Biochemist: Which surface of the target does this nanobody cover? The target is a phage tail assembly protein from Pseudomonas, possibly just one domain of it.

Target sequence: MNMALTKTIPLGEISVEVRELTVGEIRHLLKMMAEGDSSDVISSALLPEISLTELALMTDLDVDQLDDLAPSQLRKVFEATREVNTDFFVLRERIVEVGRQVLGKLSEDSKETLVP

Starting nanobody: EVQLVESGGGVVQPGGSLRLSCAASGFTSDFYITYWYRQAAGIERELIASIGFLGEIEYVDSVKGRFTISRDNSENTMYLQMNSLRAEDTGLYYCARIDVVLDESLDGNVDYFEYWGQGTLVTVSS

The two are predicted to dock like this:
Amino acid sequence: MNMALTKTIPLGEISVEVRELTVGEIRHLLKMMAEGDSSDVISSALLPEISLTELALMTDLDVDQLDDLAPSQLRKVFEATREVNTDFFVLRERIVEVGRQVLGKLSEDSKETLVP
Amino acid sequence: EVQLVESGGGVVQPGGSLRLSCAASGFTSDFYITYWYRQAAGIERELIASIGFLGEIEYVDSVKGRFTISRDNSENTMYLQMNSLRAEDTGLYYCARIDVVLDESLDGNVDYFEYWGQGTLVTVSS
């Protein structure tokens, strides 16, 4: 029997639990990312791959609690979730790369003077 | 029935601005890429701006800093804000969309479906 992975990260006086997403939760998260909802400049700079809302789905903290963390603490939480949710992040990377490859083929094909 | 309809083209002087819209209807896939391309007379079409599967935005160098792609999911509409327009920006602007369907085969092949609109004309002239 495979058990969902978890990891607990001590952050001073509190601890944060990071857990492995189910397949259904991965599907939901990818849909949220595809919808391209809000992120601010600071969050995007600190966490280039996911938003605080998306990270919260992998932890027992909500967005407000994550927003209260120092940048180094937030990074520890993020790095733990990359470890626990490796399958999600590998899938994410492949999806982005597939998109880049498809767009690259369209650019190459347009140079061959074929039009829609 | 799926449909993409562009609007917002027109005649503008160099240095001016236009905002193009691309209204999408009838699409059911959550997994897609949207993009703008343009074509001037006698020239190959050029992909100029895109929003990828997970919302990543990319531009070609010739428009970076002048054009901004965005979308409003509540209205199923994508936009292209064009600032600091130049004569070489003249052309027919198309929005396009690629829906991706993952093949059930074990080799991981992807099938995709391309859609594009009729285009909206942008003319930059003094």
């Amino acid at each position: 029997m495979n058990m969902a992975l978890t990891k607990t990260i001590p952050l001073g006086e509190i601890s944060v639990e990071v857990r492995e997403l189910t397949v259904g939760e991965i599907r939901h998260l990818l849909k949220m990312m595809a919808e391209g909802d809000s992120s601010d400049v600071i969050s995007s700079a600190l966490l280039p791959e996911i938003s605080l809302t998306e990270l919260a789905l992998m932890t027992d903290l909500d967005v407000d609690q994550l927003d209260d963390l120092a940048p180094s603490q937030l990074r520890k939480v993020f790095e733990a979730t990359r470890e626990v949710n490796t399958d999600f992040f590998v899938l994410r990377e492949r999806i982005v790369e597939v998109g880049r490859q498809v767009l690259g083929k369209l650019s190459e094909d347009s140079k061959e003077t074929l039009v829609p | 029935e799926v449909q993409l309809v562009e609007s917002g083209g027109g005649v503008v002087q160099p240095g001016g601005s236009l905002r193009l819209s691309c209204a999408a209807s009838g699409f059911t896939s959550d997994f897609y890429i949207t993009y703008w391309y343009r074509q001037a007379a006698g020239i190959e079409r050029e992909l100029i701006a895109s929003i990828g599967f997970l919302g990543e935005i990319e531009y070609v160098d010739s428009v970076k800093g002048r054009f901004t792609i965005s979308r409003d999911n509540s209205e199923n509409t994508m936009y292209l804000q064009m600032n600091s327009l130049r004569a070489e920006d003249t052309g027919l602007y198309y929005c396009a969309r690629i829906d991706v369907v993952l093949d059930e085969s074990l080799d991981g092949n992807v099938d995709y479906f391309e859609y594009w609109g009729q285009g909206t004309l942008v003319t930059v002239s003094s």

Structural biologist: It covers a largely nonpolar helical face running from target Ile95 to Leu106, a neighboring helix around Met33, and part of the C-terminal tail. Numbering is sequential along each chain, not by an antibody scheme. All structures and binding effects here are predictions, not experimental measurements.

Biochemist: What does I98E do to the starting design?

Structural biologist: Binder Ile98, in CDR3, rests against target Val102 and Leu106. With glutamate, computed binding goes down. No reliable pose emerges, but a charge probably suits this nonpolar patch poorly.

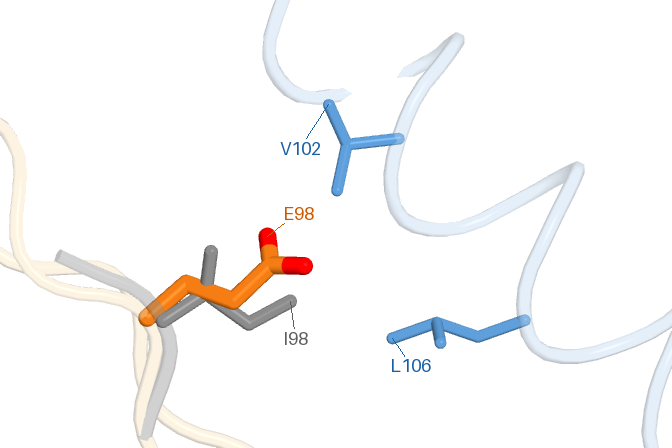
I98E overlaid on the earlier pose, with the old side chain gray, the new one orange, and target Val102 and Leu106 blue. Here and below, any dashes link polar atoms that lie close in one sampled model; some don't hold up in repeat predictions, and the text doesn't count them.

Biochemist: And L54M+G55F, in CDR2?

Structural biologist: Binder Leu54 contacts target Leu30, Met33, Arg92, Ile95 and Val96, while binder Gly55 grazes Met33. Computed binding is about the same. In a shifted pose, methionine keeps Met33 and Val96, and phenylalanine reaches target Glu35 and Gly36, so gains may offset losses.

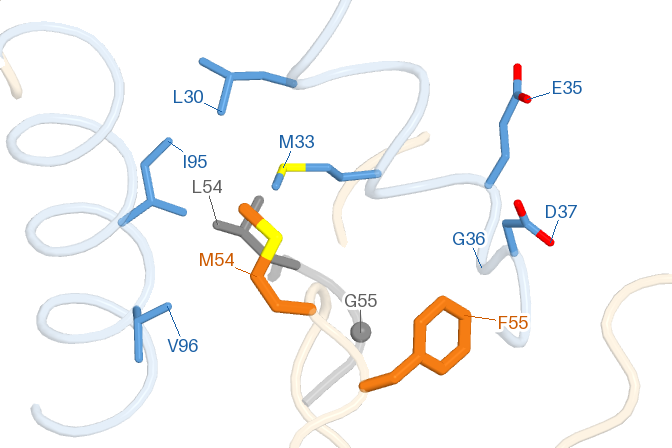
L54M+G55F with target Met33, Glu35, Gly36 and Val96.

Biochemist: What about a charge there, L54R?

Structural biologist: Replacing that leucine, with its mostly nonpolar partners, leaves computed binding level. The binder moves, and arginine touches target Met33 and forms a salt bridge with target Glu54. Repulsion from nearby target Arg92 may cancel any benefit.

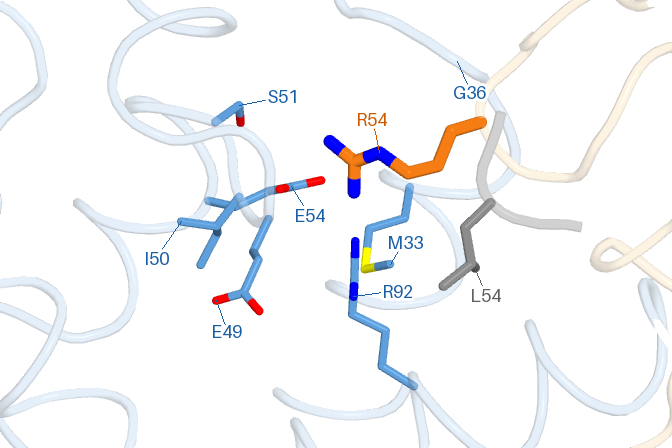
L54R with target Met33, Glu54 and Arg92.

Biochemist: How does S50M fare?

Structural biologist: Binder Ser50, in CDR2, lies against target Leu103. Predicted stability hardly changes. The pose adjusts and methionine only brushes Leu103, so its extra length apparently adds little packing.

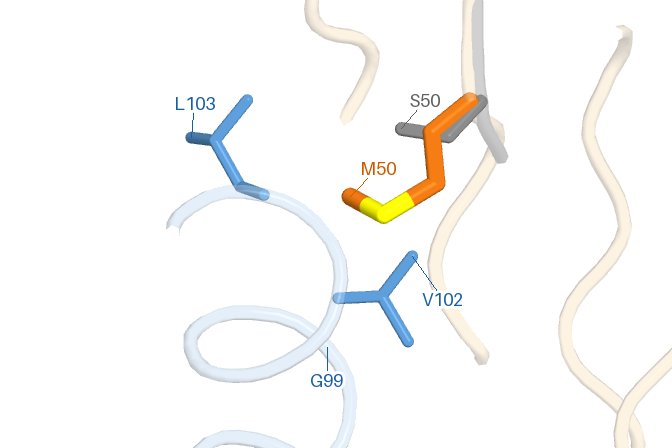
S50M near target Leu103, with the old binder overlaid on the new pose.

Biochemist: And L54Y+V110M?

Structural biologist: Binder Leu54 spans both target helices, and Val110 in CDR3 skims target Val98. The pair is predicted neither to stabilize nor to destabilize the complex. After a shift, tyrosine meets target Met33, Arg92 and Val96, and methionine meets target Arg94 and Ile95, perhaps merely redistributing the packing.

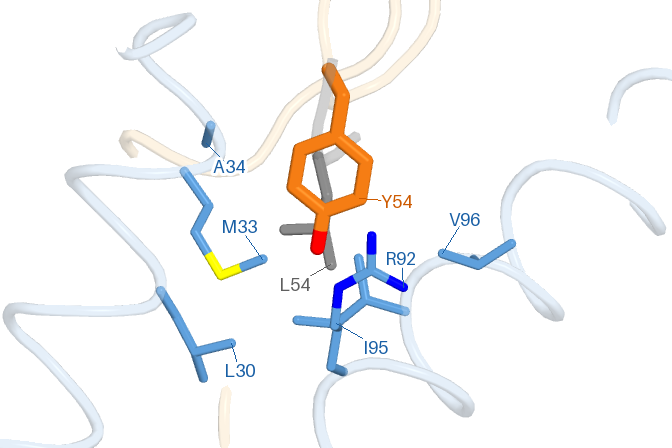
L54Y with target Met33, Arg92 and Val96.

Biochemist: What happens with the smaller side chain of L54V?

Structural biologist: The leucine's reach includes target Leu30, Ile95 and Val96. Computed binding holds steady with valine. The repositioned residue retains only target Met33 and Arg92, suggesting that the other contacts are dispensable.

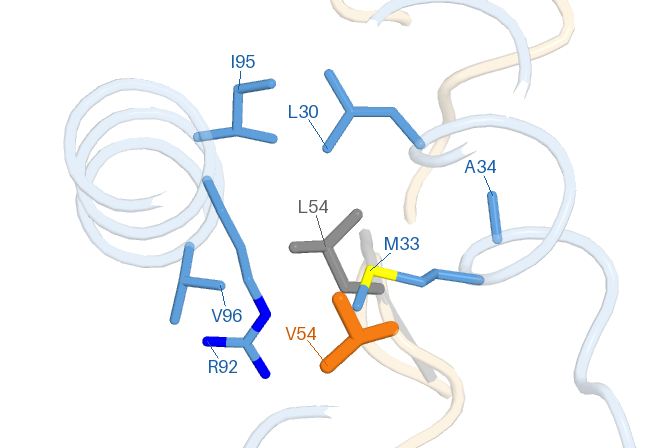
L54V with target Leu30, Met33, Arg92 and Ile95.

Biochemist: And E56M?

Structural biologist: Binder Glu56, in CDR2, leans on target Val96. The replacement is predicted to be roughly neutral. Methionine finds no lasting partner, though the shifted pose brings binder Leu47 onto target Leu106 and binder Leu102 onto target Ile95, possibly compensating.

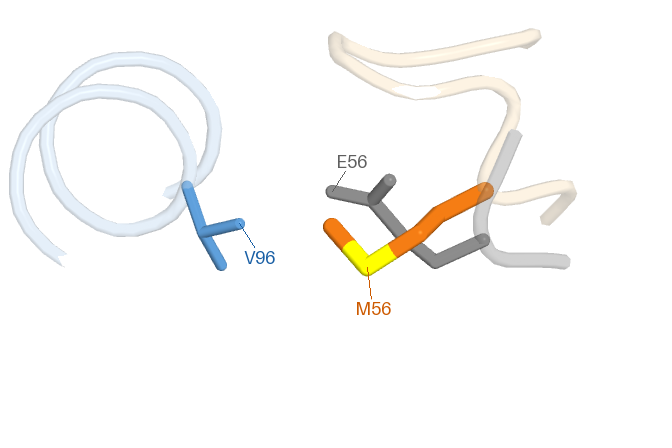
E56M with target Val96.

Biochemist: What about F31W+E56I?

Structural biologist: Binder Phe31, in CDR1, has no consistent contact, and Glu56 has target Val96. Computed binding stays about where it was. As the pose moves, tryptophan picks up target Leu30 while isoleucine loses Val96, which may be an even trade.

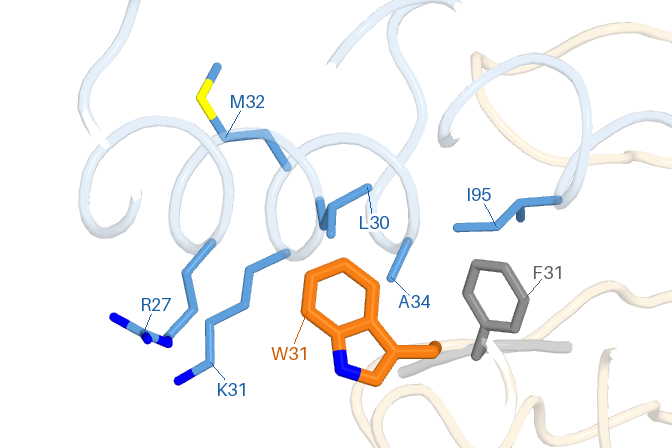
F31W with target Leu30, Lys31 and Ala34.

Biochemist: How does F53R+E58D compare?

Structural biologist: In CDR2, Phe53 covers target Ile95, Val98 and Gly99, while binder Glu58 just reaches target Arg100. This variant is predicted to destabilize the complex, and its pose is uncertain. Swapping a ring for a charge on a nonpolar face is a plausible cause, but neither replacement appears alone.

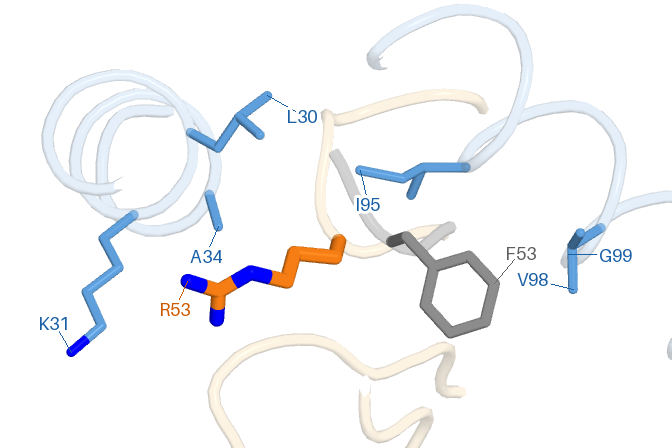
F53R with target Ile95, Val98 and Gly99.

Biochemist: And D30R+Y35E, in CDR1?

Structural biologist: Binder Asp30 forms a salt bridge with target Lys31, and binder Tyr35 sits on target Leu103 and Leu106. Computed binding goes down, with no dependable pose to inspect. Arginine might repel the lysine, and glutamate might sit badly against the leucines; either or both could be responsible.

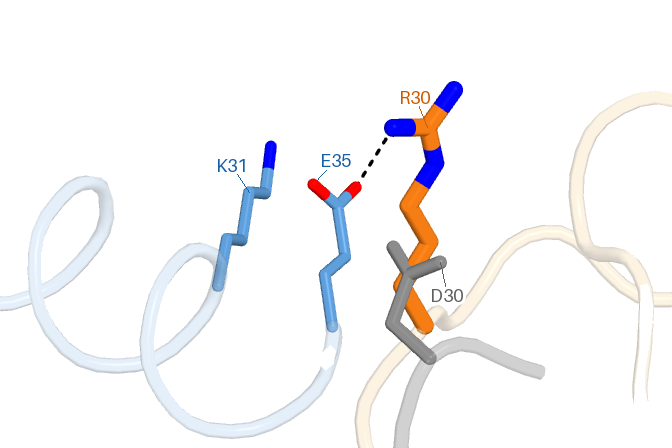
D30R with target Lys31 and Glu35.

Biochemist: What does L54M do by itself?

Structural biologist: It again replaces the leucine between target Met33 and the long helix, and computed binding is essentially unchanged. In an altered pose, methionine contacts target Met33, Arg92 and Val96, apparently an adequate nonpolar substitute.

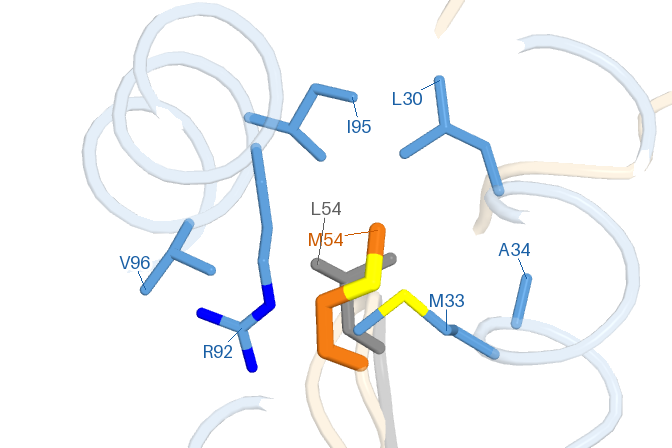
L54M with target Met33, Arg92 and Val96.

Biochemist: And L54Y by itself?

Structural biologist: The same leucine contacts are at stake, and predicted stability is again similar. The pose shifts, and tyrosine takes the same partners as methionine. Every replacement here keeps target Met33, and the binder seems able to adjust around quite different side chains.

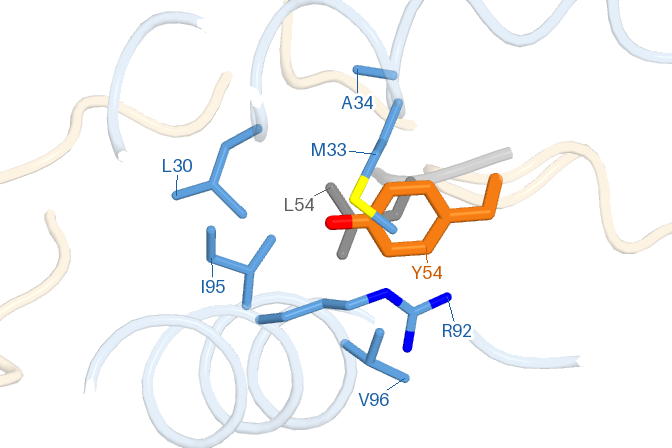
L54Y with target Leu30, Met33, Arg92 and Val96.

Biochemist: What about I98D?

Structural biologist: This removes the isoleucine lying on target Val102 and Leu106, and is predicted to destabilize the complex. There is no trustworthy pose, but since both acidic residues lower computed binding, the position probably needs nonpolar character.

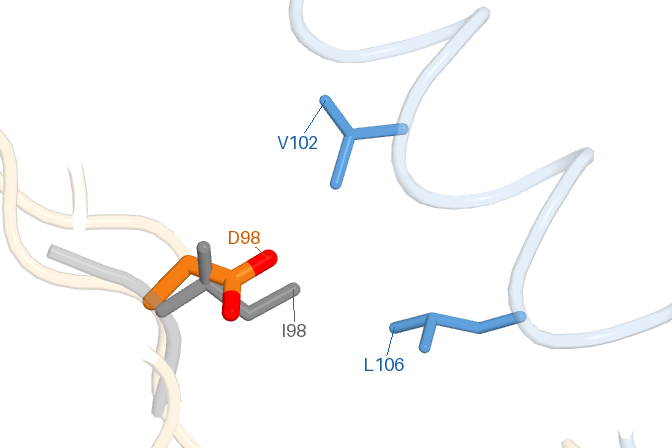
I98D overlaid on the earlier pose, with target Val102 and Leu106.

Biochemist: And I33N+G55A?

Structural biologist: Binder Ile33, in CDR1, touches target Gly99 and Leu103, and binder Gly55 grazes target Met33. Computed binding barely moves, so the starting design remains the current lead. Asparagine keeps only Gly99, and alanine has no stable partner. The shifted pose lets binder Tyr35 hydrogen-bond to the Gly99 backbone, perhaps making up for lost packing.

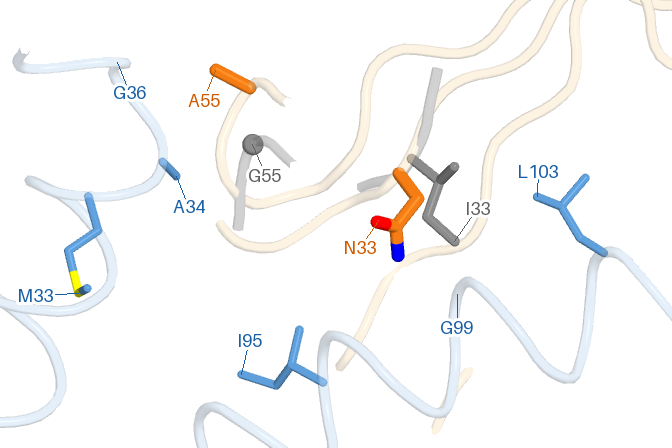
I33N+G55A with target Met33, Gly99 and Leu103.

Biochemist: How does I33L fare?

Structural biologist: It replaces the same isoleucine over target Gly99 and Leu103. Computed binding goes up, and this variant becomes the current lead. Leucine contacts just Leu103. Its different branching may fit better, but the contacts don't explain the gain.

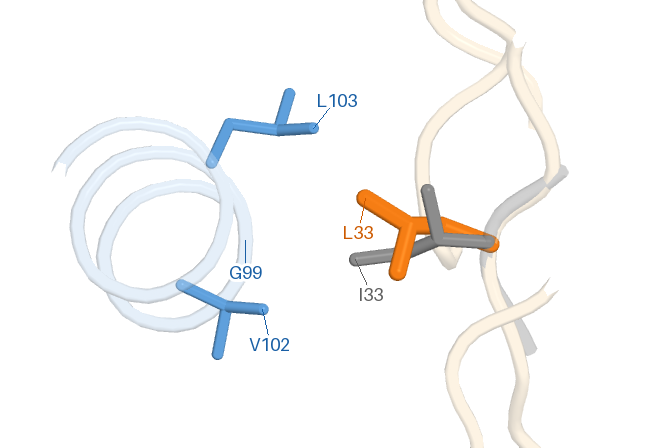
I33L with target Gly99, Val102 and Leu103.

Biochemist: What does D107T+V110L do on top of I33L?

Structural biologist: In the current lead's CDR3, Asp107 brushes target Arg94, and binder Val110 has no persistent contact. The pair is predicted to stabilize the complex and is carried forward. Threonine still only brushes Arg94, whereas leucine settles against target Arg94, Ile95 and Val98. The pose also shifts: binder Arg45 gains a salt bridge with target Asp109, and binder Leu54 leaves Ile95. The new leucine's packing is a plausible reason, but the two replacements can't be separated.

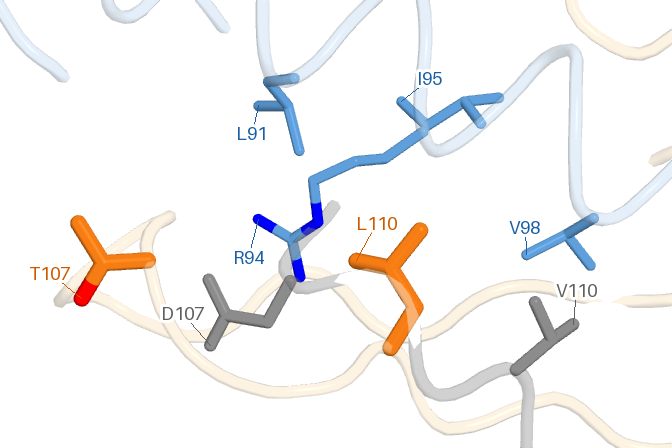
D107T+V110L near target Arg94, Ile95 and Val98, with the old binder overlaid on the new pose.

Biochemist: And adding S105L to that?

Structural biologist: Binder Ser105, also in CDR3, has no regular partner on the target. Computed binding goes up by a large margin, making this the current lead. Leucine lands on target Ile95, probably burying more of the nonpolar face. Elsewhere, binder Phe31 trades target Ile95 for Lys31, binder Leu33 trades target Gly99 for Val102, and binder Leu47 gains target Ser107. The salt bridge from binder Arg45 disappears, so it seems unnecessary.

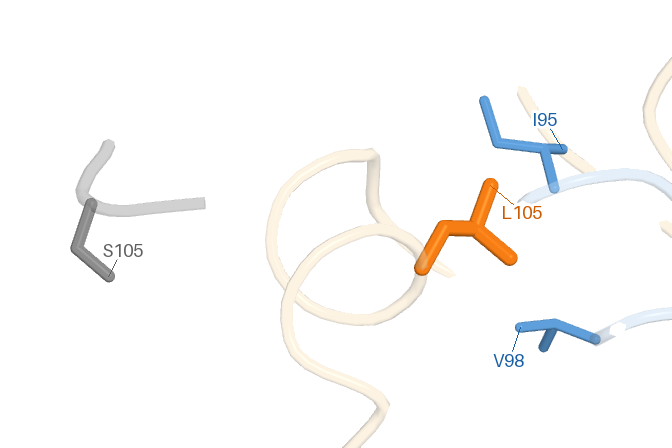
S105L near target Ile95 and Val98, with the old binder overlaid on the new pose.

Biochemist: Which design ranks highest overall?

Structural biologist: The one carrying I33L+S105L+D107T+V110L. Its computed binding is far above the start's, though its interface is predicted with only moderate confidence.

Its sequence: EVQLVESGGGVVQPGGSLRLSCAASGFTSDFYLTYWYRQAAGIERELIASIGFLGEIEYVDSVKGRFTISRDNSENTMYLQMNSLRAEDTGLYYCARIDVVLDELLTGNLDYFEYWGQGTLVTVSS

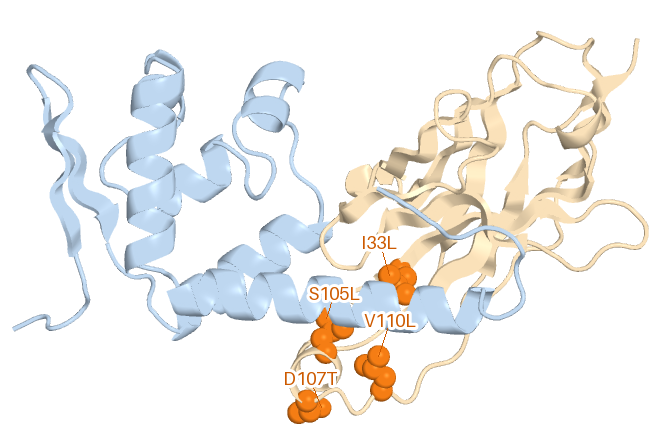
The final complex, with the target pale blue, the binder pale orange, and side chains that differ from the start as orange spheres.

Biochemist: So what does this target want from a binder?

Structural biologist: The predictions favor nonpolar side chains along its long helix: binder Leu105 on target Ile95, binder Leu33 on target Val102 and Leu103, and the binder's aromatic Phe53 and Tyr35 on target Val98 and Leu106, respectively. Binder Leu110 is favored together with Thr107, although its packing is not among the final model's steady contacts.

Polar contacts line the edges. Binder Asp30 and Glu58 pair with target Lys31 and Arg100, while framework Arg71 and Asn73 hydrogen-bond to the target backbone at Ala34 and Glu35. Binder position 54 accepts varied side chains without predicted gain, and the variants at 50, 55 and 56 are similarly neutral.

The predictions disfavor an acidic residue at binder position 98, as well as F53R+E58D and D30R+Y35E. Each puts a charge where a hydrophobic side chain covered the helix, so they suggest keeping that face nonpolar and leaving charges at the rim, near opposite charges on the target.